Antibody Fv design against an HMA domain

A helical phenylalanine, with charged residues nearby and beta strands alongside, is the landmark of this site on an HMA domain-containing protein from the Terrabacteria group. Every structure and binding effect described here is computed, not measured.

Target: MTRTYIVEGMKNERAVRRIERALFRIDDISYEINFEQSTVIVFFSKMVDDDKVISAISRAGYRAMRL

Starting Fv: VH: QVQLVQSGAEVKKPGSSVKVSCKASGGTLSNRIVSWVRQAPGQGLEWMGRIAPRAGLANYAQKFQGRVTITADESTSTAYMELSSLRSEDTAVYYCASVDKQNPRLRNALDIWGQGTMVTVSS VL: DIQMTQSPSSLSASVGDRVTITCRASQGISSFLAWYQQKPGKAPKLLIYDASKLQTGVPSRFSGSGSGTDFTFTISSLQPEDIATYYCQQTKNNRLTFGGGTKVEIK

This is the structural model for those sequences.
């Protein structure tokens, strides 16, 4: 099960690093960060949990919206 | 093709520390997560921890929490594992292995392995 | 942590035999399971990921199946070069765990 999120403000390497630090801490997912498109693709193990991903990115200081 | 090349074998005394390096050649570690896995003589595989080099964050197996430190230098495409307070039961081959984050179906499967580094702890 | 129980611990078979190895997870891991081959003196090599997907360059005599907690690895026709120890590994979470290994020998 996959979800794509647009991340506002992911404009530089520092932003990518902060977002990856937030996603790294989430168990039971894999992720891909596409800097050029300002997107994050998340692969959930069982049930999609949009709020978990969006909250983690928000704690890193960025706003994510589900596509 | 990315290859993982590890530092050479080491002989250590109990109570000391060892730091093993793992360098990517033919590519970088930026899109990889690097794990360290050890194998004592005649035994199975034991995961020690992993690092996301871009993030600079690691997580560890409970057994090694407090004794192992995993770091990475993204500019040299090198990951490191340091194990402290060595004991004779730490005698093992230490592997680095990585997963390509750009293939999400791998998840946490380790698609590329280093050649291994023998660490012998003897008094 | 998710415990992986692999059986048998060793087996001996003839060239051409079908070999089956099983792996059980202590909790549901969906399809998030990998299989590795380790030949004597060598690093492990990834054969199968996502329970059933063959890694590039891996011979088609190797296969995997299962989901949830019970997984099977099969060599359809054992070859001399398949002498190795085989490991399963759950890939579901970020605290990787391996099965105990299965040593495959030719009798």
């Amino acid at each position: 099960m996959t979800r794509t999120y647009i991340v506002e403000g992911m404009k530089n390497e520092r932003a990518v690093r902060r977002i990856e630090r937030a996603l790294f801490r989430i168990d039971d997912i894999s992720y891909e960060i596409n800097f050029e498109q300002s997107t994050v693709i998340v692969f959930f193990s069982k049930m999609v949990d949009d709020d978990k991903v969006i909250s983690a990115i928000s704690r890193a200081g960025y706003r994510a919206m589900r596509l | 093709q990315v290859q993982l090349v590890q530092s050479g074998a080491e002989v250590k005394k109990p109570g000391s520390s060892v730091k093993v390096s793992c360098k990517a050649s033919g590519g970088t570690l930026s899109n990889r997560i690097v794990s360290w896995v050890r194998q004592a003589p005649g035994q199975g595989l034991e995961w020690m921890g992993r690092i996301a080099p871009r993030a600079g964050l690691a997580n560890y197996a409970q057994k090694f929490q407090g004794r192992v430190t995993i770091t990475a230098d993204e500019s040299t495409s090198t990951a490191y594992m340091e194990l402290s307070s060595l004991r004779s039961e730490d005698t093992a081959v230490y592997y680095c292995a990585s997963v390509d984050k750009q293939n999400p179906r791998l998840r946490n499967a380790l698609d590329i392995w280093g050649q291994g580094t023998m660490v012998t702890v003897s008094s | 942590d998710i415990q992986m129980t692999q059986s048998p611990s060793s087996l001996s078979a003839s060239v051409g035999d079908r070999v089956t190895i099983t792996c059980r997870a202590s909790q549901g891991i969906s399809s998030f399971l990998a299989w590795y081959q380790q030949k004597p003196g060598k690093a492990p090599k990834l054969l199968i990921y996502d329970a059933s997907k063959l890694q590039t360059g891996v011979p088609s005599r190797f296969s995997g199946s299962g989901s949830g907690t019970d997984f099977t690895f099969t060599i359809s026709s054992l070859q001399p070069e398949d002498i190795a120890t085989y490991y399963c590994q759950q890939t579901k979470n970020n605290r990787l765990t391996f099965g105990g290994g299965t040593k495959v020998e030719i009798k």

H: and L: mark the antibody's heavy and light chains, and unprefixed residues belong to the target. Numbering is sequential along each chain rather than following an antibody scheme.

In the starting model, CDR-H2 covers the helix carrying E20, R21 and F24. CDR-H3 reaches across to the strands at Y31 and F43, while the light chain meets the loops around D28 and S45. Each round is compared with the baseline, the best design so far.

Round 1. H:R107K is predicted to diminish binding. The CDR-H3 arginine hydrogen-bonds to the backbone of D28 and F43 and lies against D28, I29 and S45, whereas lysine only rests on F43. CDR-H2 gains contacts with R17 and R25, but L:N94 loses its backbone hydrogen bond with D27. The charge is unchanged, so arginine's broad, hydrogen-bonding guanidinium group probably matters.

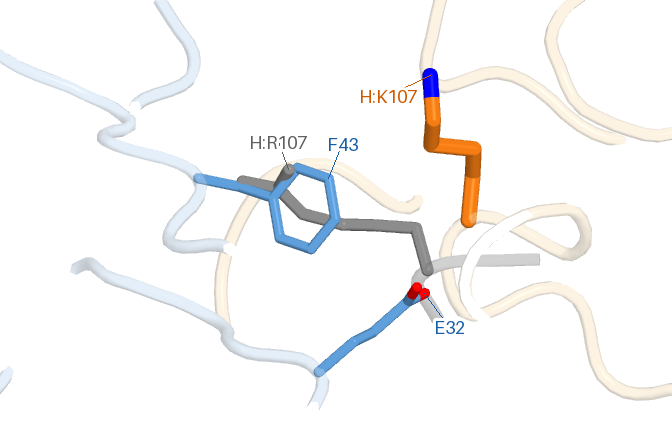
H:R107K near E32 and F43, with the old binder laid onto the new pose, the old side chain gray, the new one orange and target residues blue. The close-ups each come from a single predicted structure, whose polar contacts are dashed; the text goes by what most predictions agree on, which may be fewer bonds.

Round 2. H:L57E with H:R107E gives much lower predicted affinity. The CDR-H2 leucine lies against R21 and F24 in the baseline, and the variant has no reliable placement. Glutamate at H:107 cannot donate arginine's hydrogen bonds and may repel D28, though the mutations' effects cannot be separated.

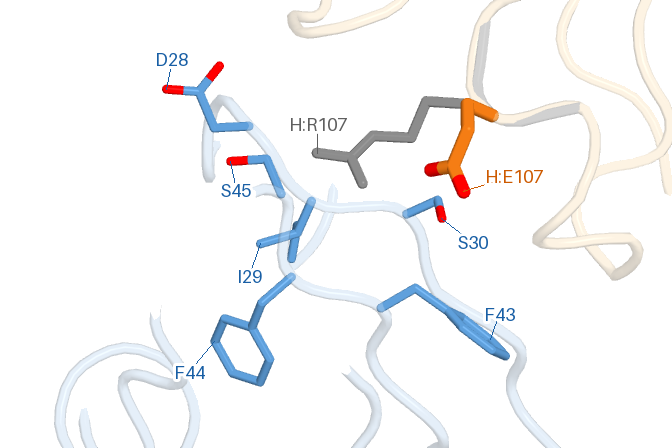
H:R107E laid onto the baseline pose, with D28, I29, S30, F43, F44 and S45.

Round 3. H:I51N is disfavored by the calculation. This CDR-H2 isoleucine only grazes F24, and asparagine makes no lasting contact. New contacts with R17 and F43 appear elsewhere, so the interface does not explain the result. The hydrophobic side chain may support the loop from within.

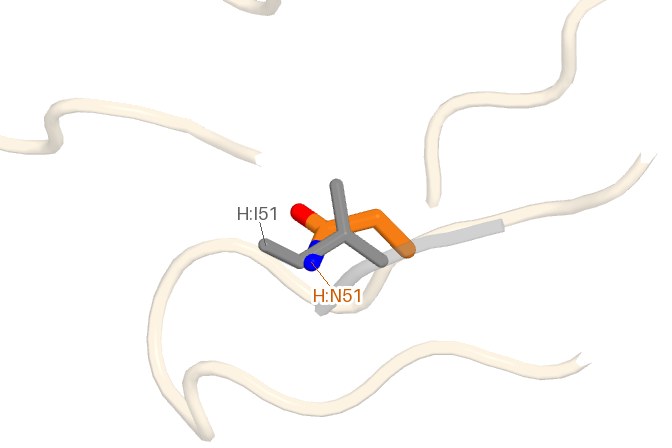
H:I51N, with no target residue close enough to draw.

Round 4. H:L57R with L:F32M is predicted to diminish binding sharply. The original residues touch R21 and F24 on the helix and S45 in a loop, respectively, and the new complex cannot be modelled with confidence. A long cation beside R21 is a plausible problem, as is losing the CDR-L1 ring.

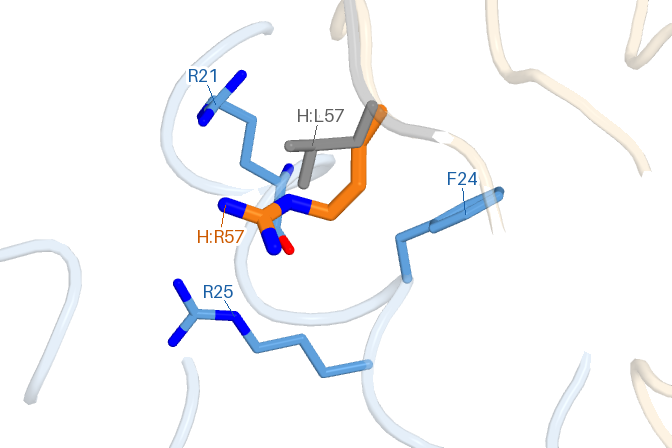
H:L57R beside R21, F24 and R25.

Round 5. H:G56L is strongly disfavored by the calculation. The CDR-H2 glycine just brushes R21, and with leucine the binding mode becomes uncertain. A branched hydrophobic group may be poorly suited to the spot beside R17 and R21.

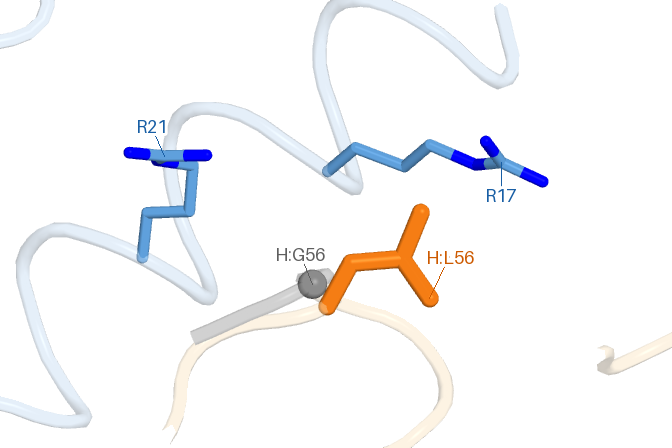
H:G56L near R17 and R21.

Round 6. With H:L57F, predicted affinity is far lower. Leucine's contacts with R21 and F24 give way to an unresolved pose. An aromatic partner for F24 sounds attractive, but the rigid ring probably needs more room than the helix leaves.

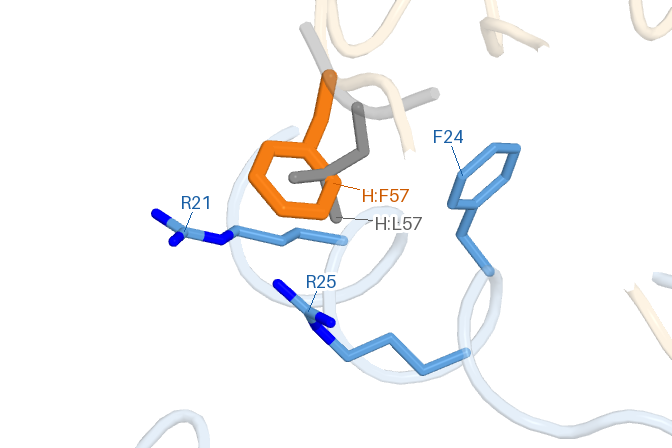
H:L57F with R21, F24 and R25.

Round 7. L:F32D is predicted to diminish binding greatly. The phenylalanine rests against S45, and the aspartate variant yields no trustworthy complex. It removes a broad packing surface and adds negative charge on the side of the site bearing D27 and D28, and either could contribute.

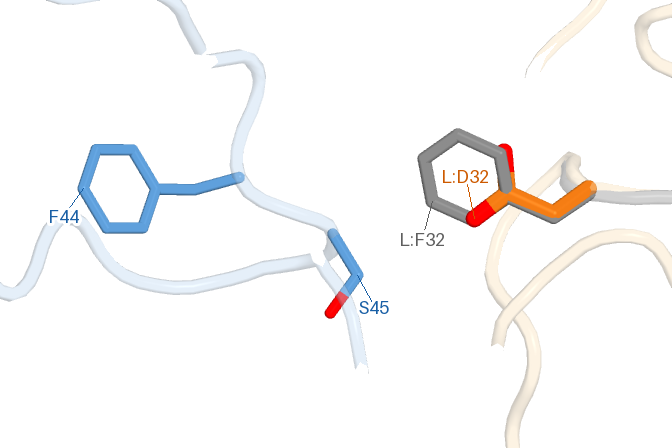
L:F32D laid onto the baseline pose, next to F44 and S45.

Round 8. The calculation strongly disfavors H:R54G with H:L57F. Glycine cannot reproduce the arginine's salt bridge to E20 or its packing on V16 and E20, and no dependable pose emerges. Since H:L57F has a similar effect alone, this round says little about H:R54.

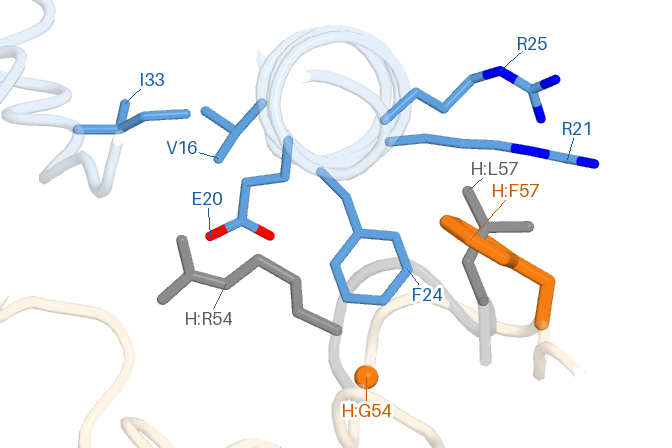
H:L57F and H:R54G with V16, E20, R21, F24, R25 and I33.

Round 9. Predicted affinity falls steeply with H:A58L and H:P104I. The CDR-H2 alanine is at the fringe of F24, and the CDR-H3 proline sits on F43. The variant's position on the target is unclear, and either added bulk or the loss of proline's rigidity could be responsible.

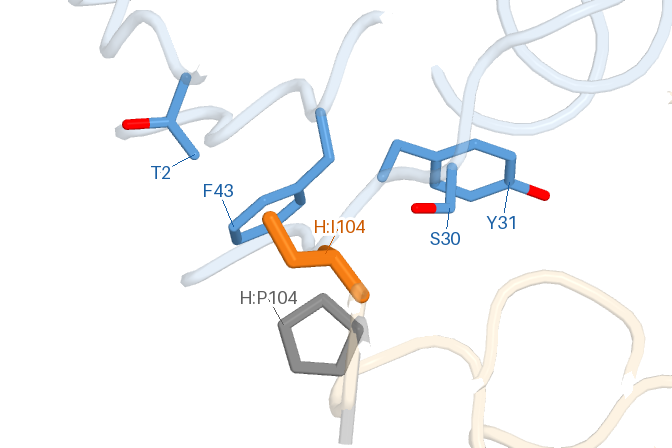
H:P104I laid onto the baseline pose, with T2, S30, Y31 and F43.

Round 10. H:A52L with H:L57Y is predicted to diminish binding severely. Both original residues touch F24, and H:L57 also meets R21. No convincing pose remains once both are enlarged, which suggests crowding against the helix without isolating either mutation.

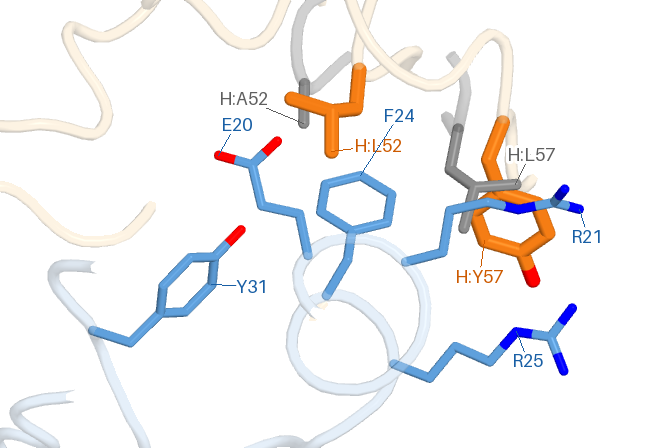
H:L57Y and H:A52L with E20, R21, F24, R25 and Y31.

Round 11. H:Q102S is predicted to boost binding. Glutamine and serine alike only skim E32, but elsewhere H:R105 and L:F32 gain packing on F43, and H:L57 reaches R25. The shorter side chain may let CDR-H3 settle better against the strands. H:Q102S enters the baseline.

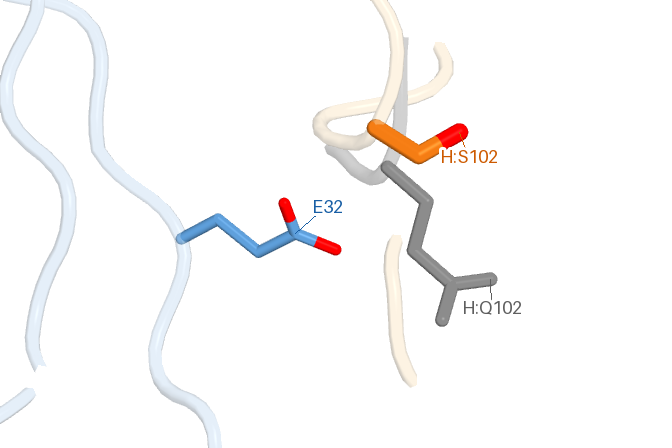
H:Q102S beside E32.

Round 12. H:P104T gives much lower predicted affinity. Proline packs against F43, while the threonine variant cannot be placed reliably. Proline probably both shapes CDR-H3 and offers the aromatic ring a compact nonpolar surface, a combination that neither threonine nor the earlier isoleucine supplies.

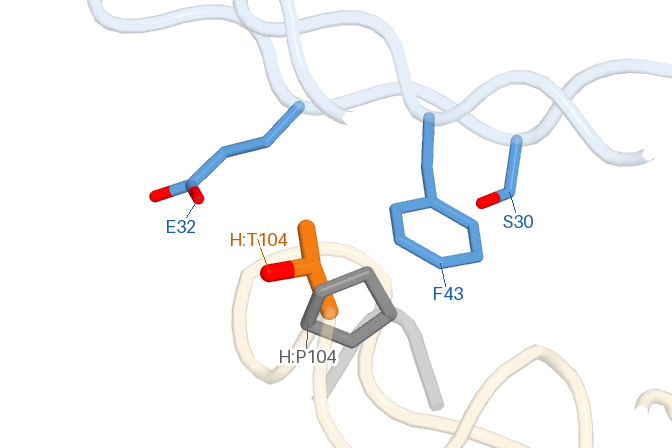
H:P104T with S30, E32 and F43.

Round 13. H:L57F, now on the baseline carrying H:S102, is strongly disfavored by the calculation. Leucine here touches R21, F24 and R25, and phenylalanine again leaves the pose in doubt. The change in CDR-H3 does not appear to make room for a ring.

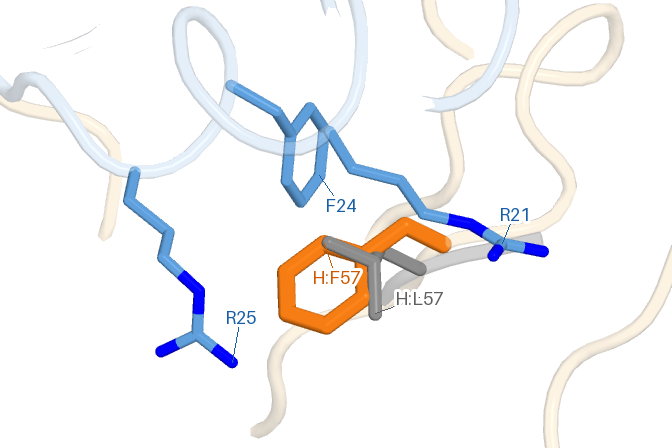
H:L57F against R21, F24 and R25.

Round 14. Predicted affinity is higher with H:L57A. Alanine keeps the packing on R21 and F24 and gives up R25. Together with the results for larger residues, this suggests a tight space where a methyl group suffices and fit matters more than extra contact. H:L57A is carried forward.

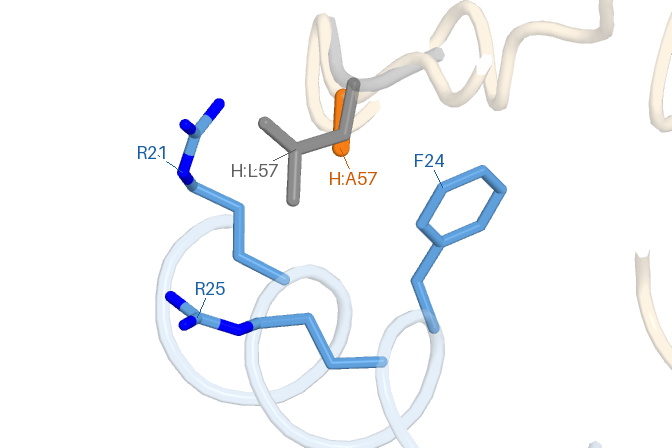
H:L57A against R21, F24 and R25.

Round 15. H:G56R leaves predicted binding about the same. Where glycine only brushes R21, arginine forms a backbone hydrogen bond with it and packs on R17. These gains may be offset by the like charge of R17 and the loss of a contact between H:I33 and F24. Size alone therefore seems not to explain the leucine result at this position. The baseline keeps glycine.

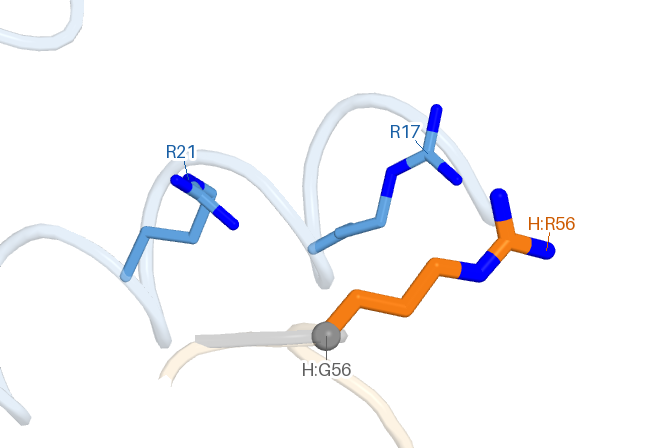
H:G56R near R17 and R21.

Round 16. H:R107K with L:S30T is predicted to diminish binding substantially. In this baseline the arginine hydrogen-bonds to S30 and the backbone of D28 and packs on I29, S30 and S45, while L:S30 in CDR-L1 has no persistent contact. The variant lacks a credible pose. That fits round 1, although the threonine may contribute too.

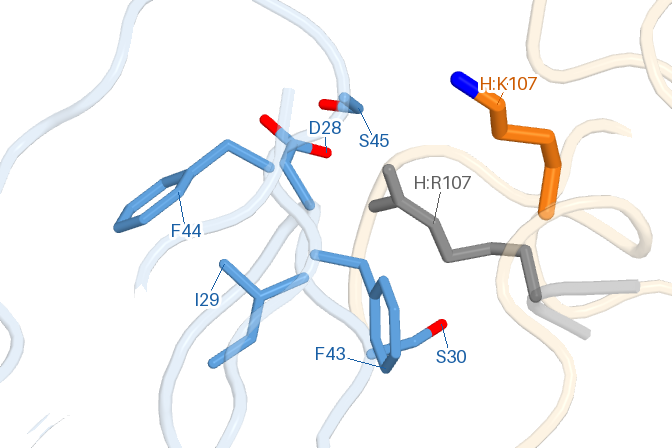
H:R107K with D28, I29, S30, F43, F44 and S45.

Round 17. The calculation strongly disfavors H:A58L on its own. Leucine, like alanine, hardly reaches F24. However, H:R54 loses its salt bridge and packing with E20, and H:A55 loses its packing on R21. The added bulk seems to shift CDR-H2 on the helix.

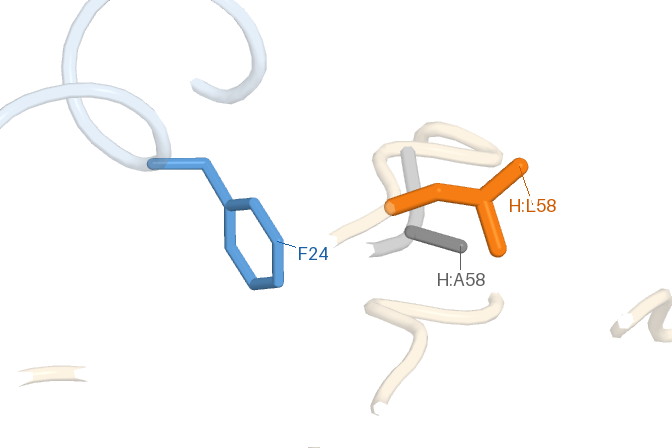
H:A58L near F24.

Round 18. H:D100N with H:K101L is favored by the calculation. Neither aspartate nor asparagine at H:100 keeps contact with the target. Leucine at H:101 retains lysine's packing on Y31 but gives up its salt bridge to E20, and H:S102 gains a hydrogen bond to E32. A nonpolar neighbor may suit Y31, and removing adjacent opposite charges may reposition CDR-H3, but neither mutation is tested alone. Both are kept.

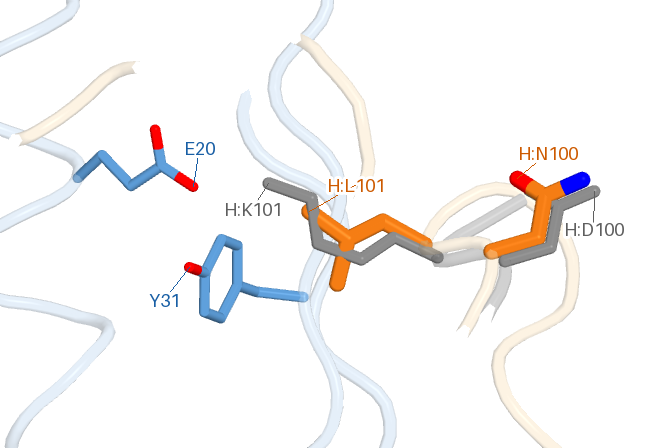
H:K101L and H:D100N with E20 and Y31.

The best design overall carries H:L57A, H:D100N, H:K101L and H:Q102S. Its predicted binding is far better than that of the starting Fv, and its interface is modelled with confidence.

Final Fv: VH: QVQLVQSGAEVKKPGSSVKVSCKASGGTLSNRIVSWVRQAPGQGLEWMGRIAPRAGAANYAQKFQGRVTITADESTSTAYMELSSLRSEDTAVYYCASVNLSNPRLRNALDIWGQGTMVTVSS VL: DIQMTQSPSSLSASVGDRVTITCRASQGISSFLAWYQQKPGKAPKLLIYDASKLQTGVPSRFSGSGSGTDFTFTISSLQPEDIATYYCQQTKNNRLTFGGGTKVEIK

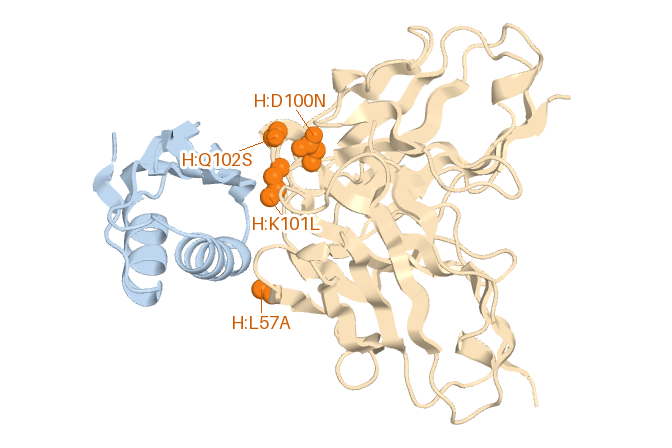
The final complex, with the target pale blue, the binder pale orange and side chains that differ from the start as orange spheres.

On the helix, the predictions favor a close-fitting CDR-H2. F24 is surrounded by H:I33, H:R50, H:A52, H:A57 and H:N59, while H:A55 and H:G56 make backbone hydrogen bonds with R21 and H:R54 pairs with E20. Alanine is preferred at H:57 and H:58, and isoleucine over asparagine at H:51.

Along the strands, they favor arginine at H:107 for hydrogen bonds to S30, S45 and the D28 backbone, proline at H:104 against F43, and serine at H:102 beside E32. Leucine at H:101 covers Y31 and is favored in combination with H:N100. On the light chain, the aromatic L:F32 meets F43 and S45. L:K92 pairs with D28 and L:N94 hydrogen-bonds along the F24 to D27 stretch, though neither is varied.

The calculations argue against an aromatic ring at H:57, leucine at H:56 or H:58, aspartate at L:32, and replacing H:P104 or H:R107, even when the replacement keeps the charge.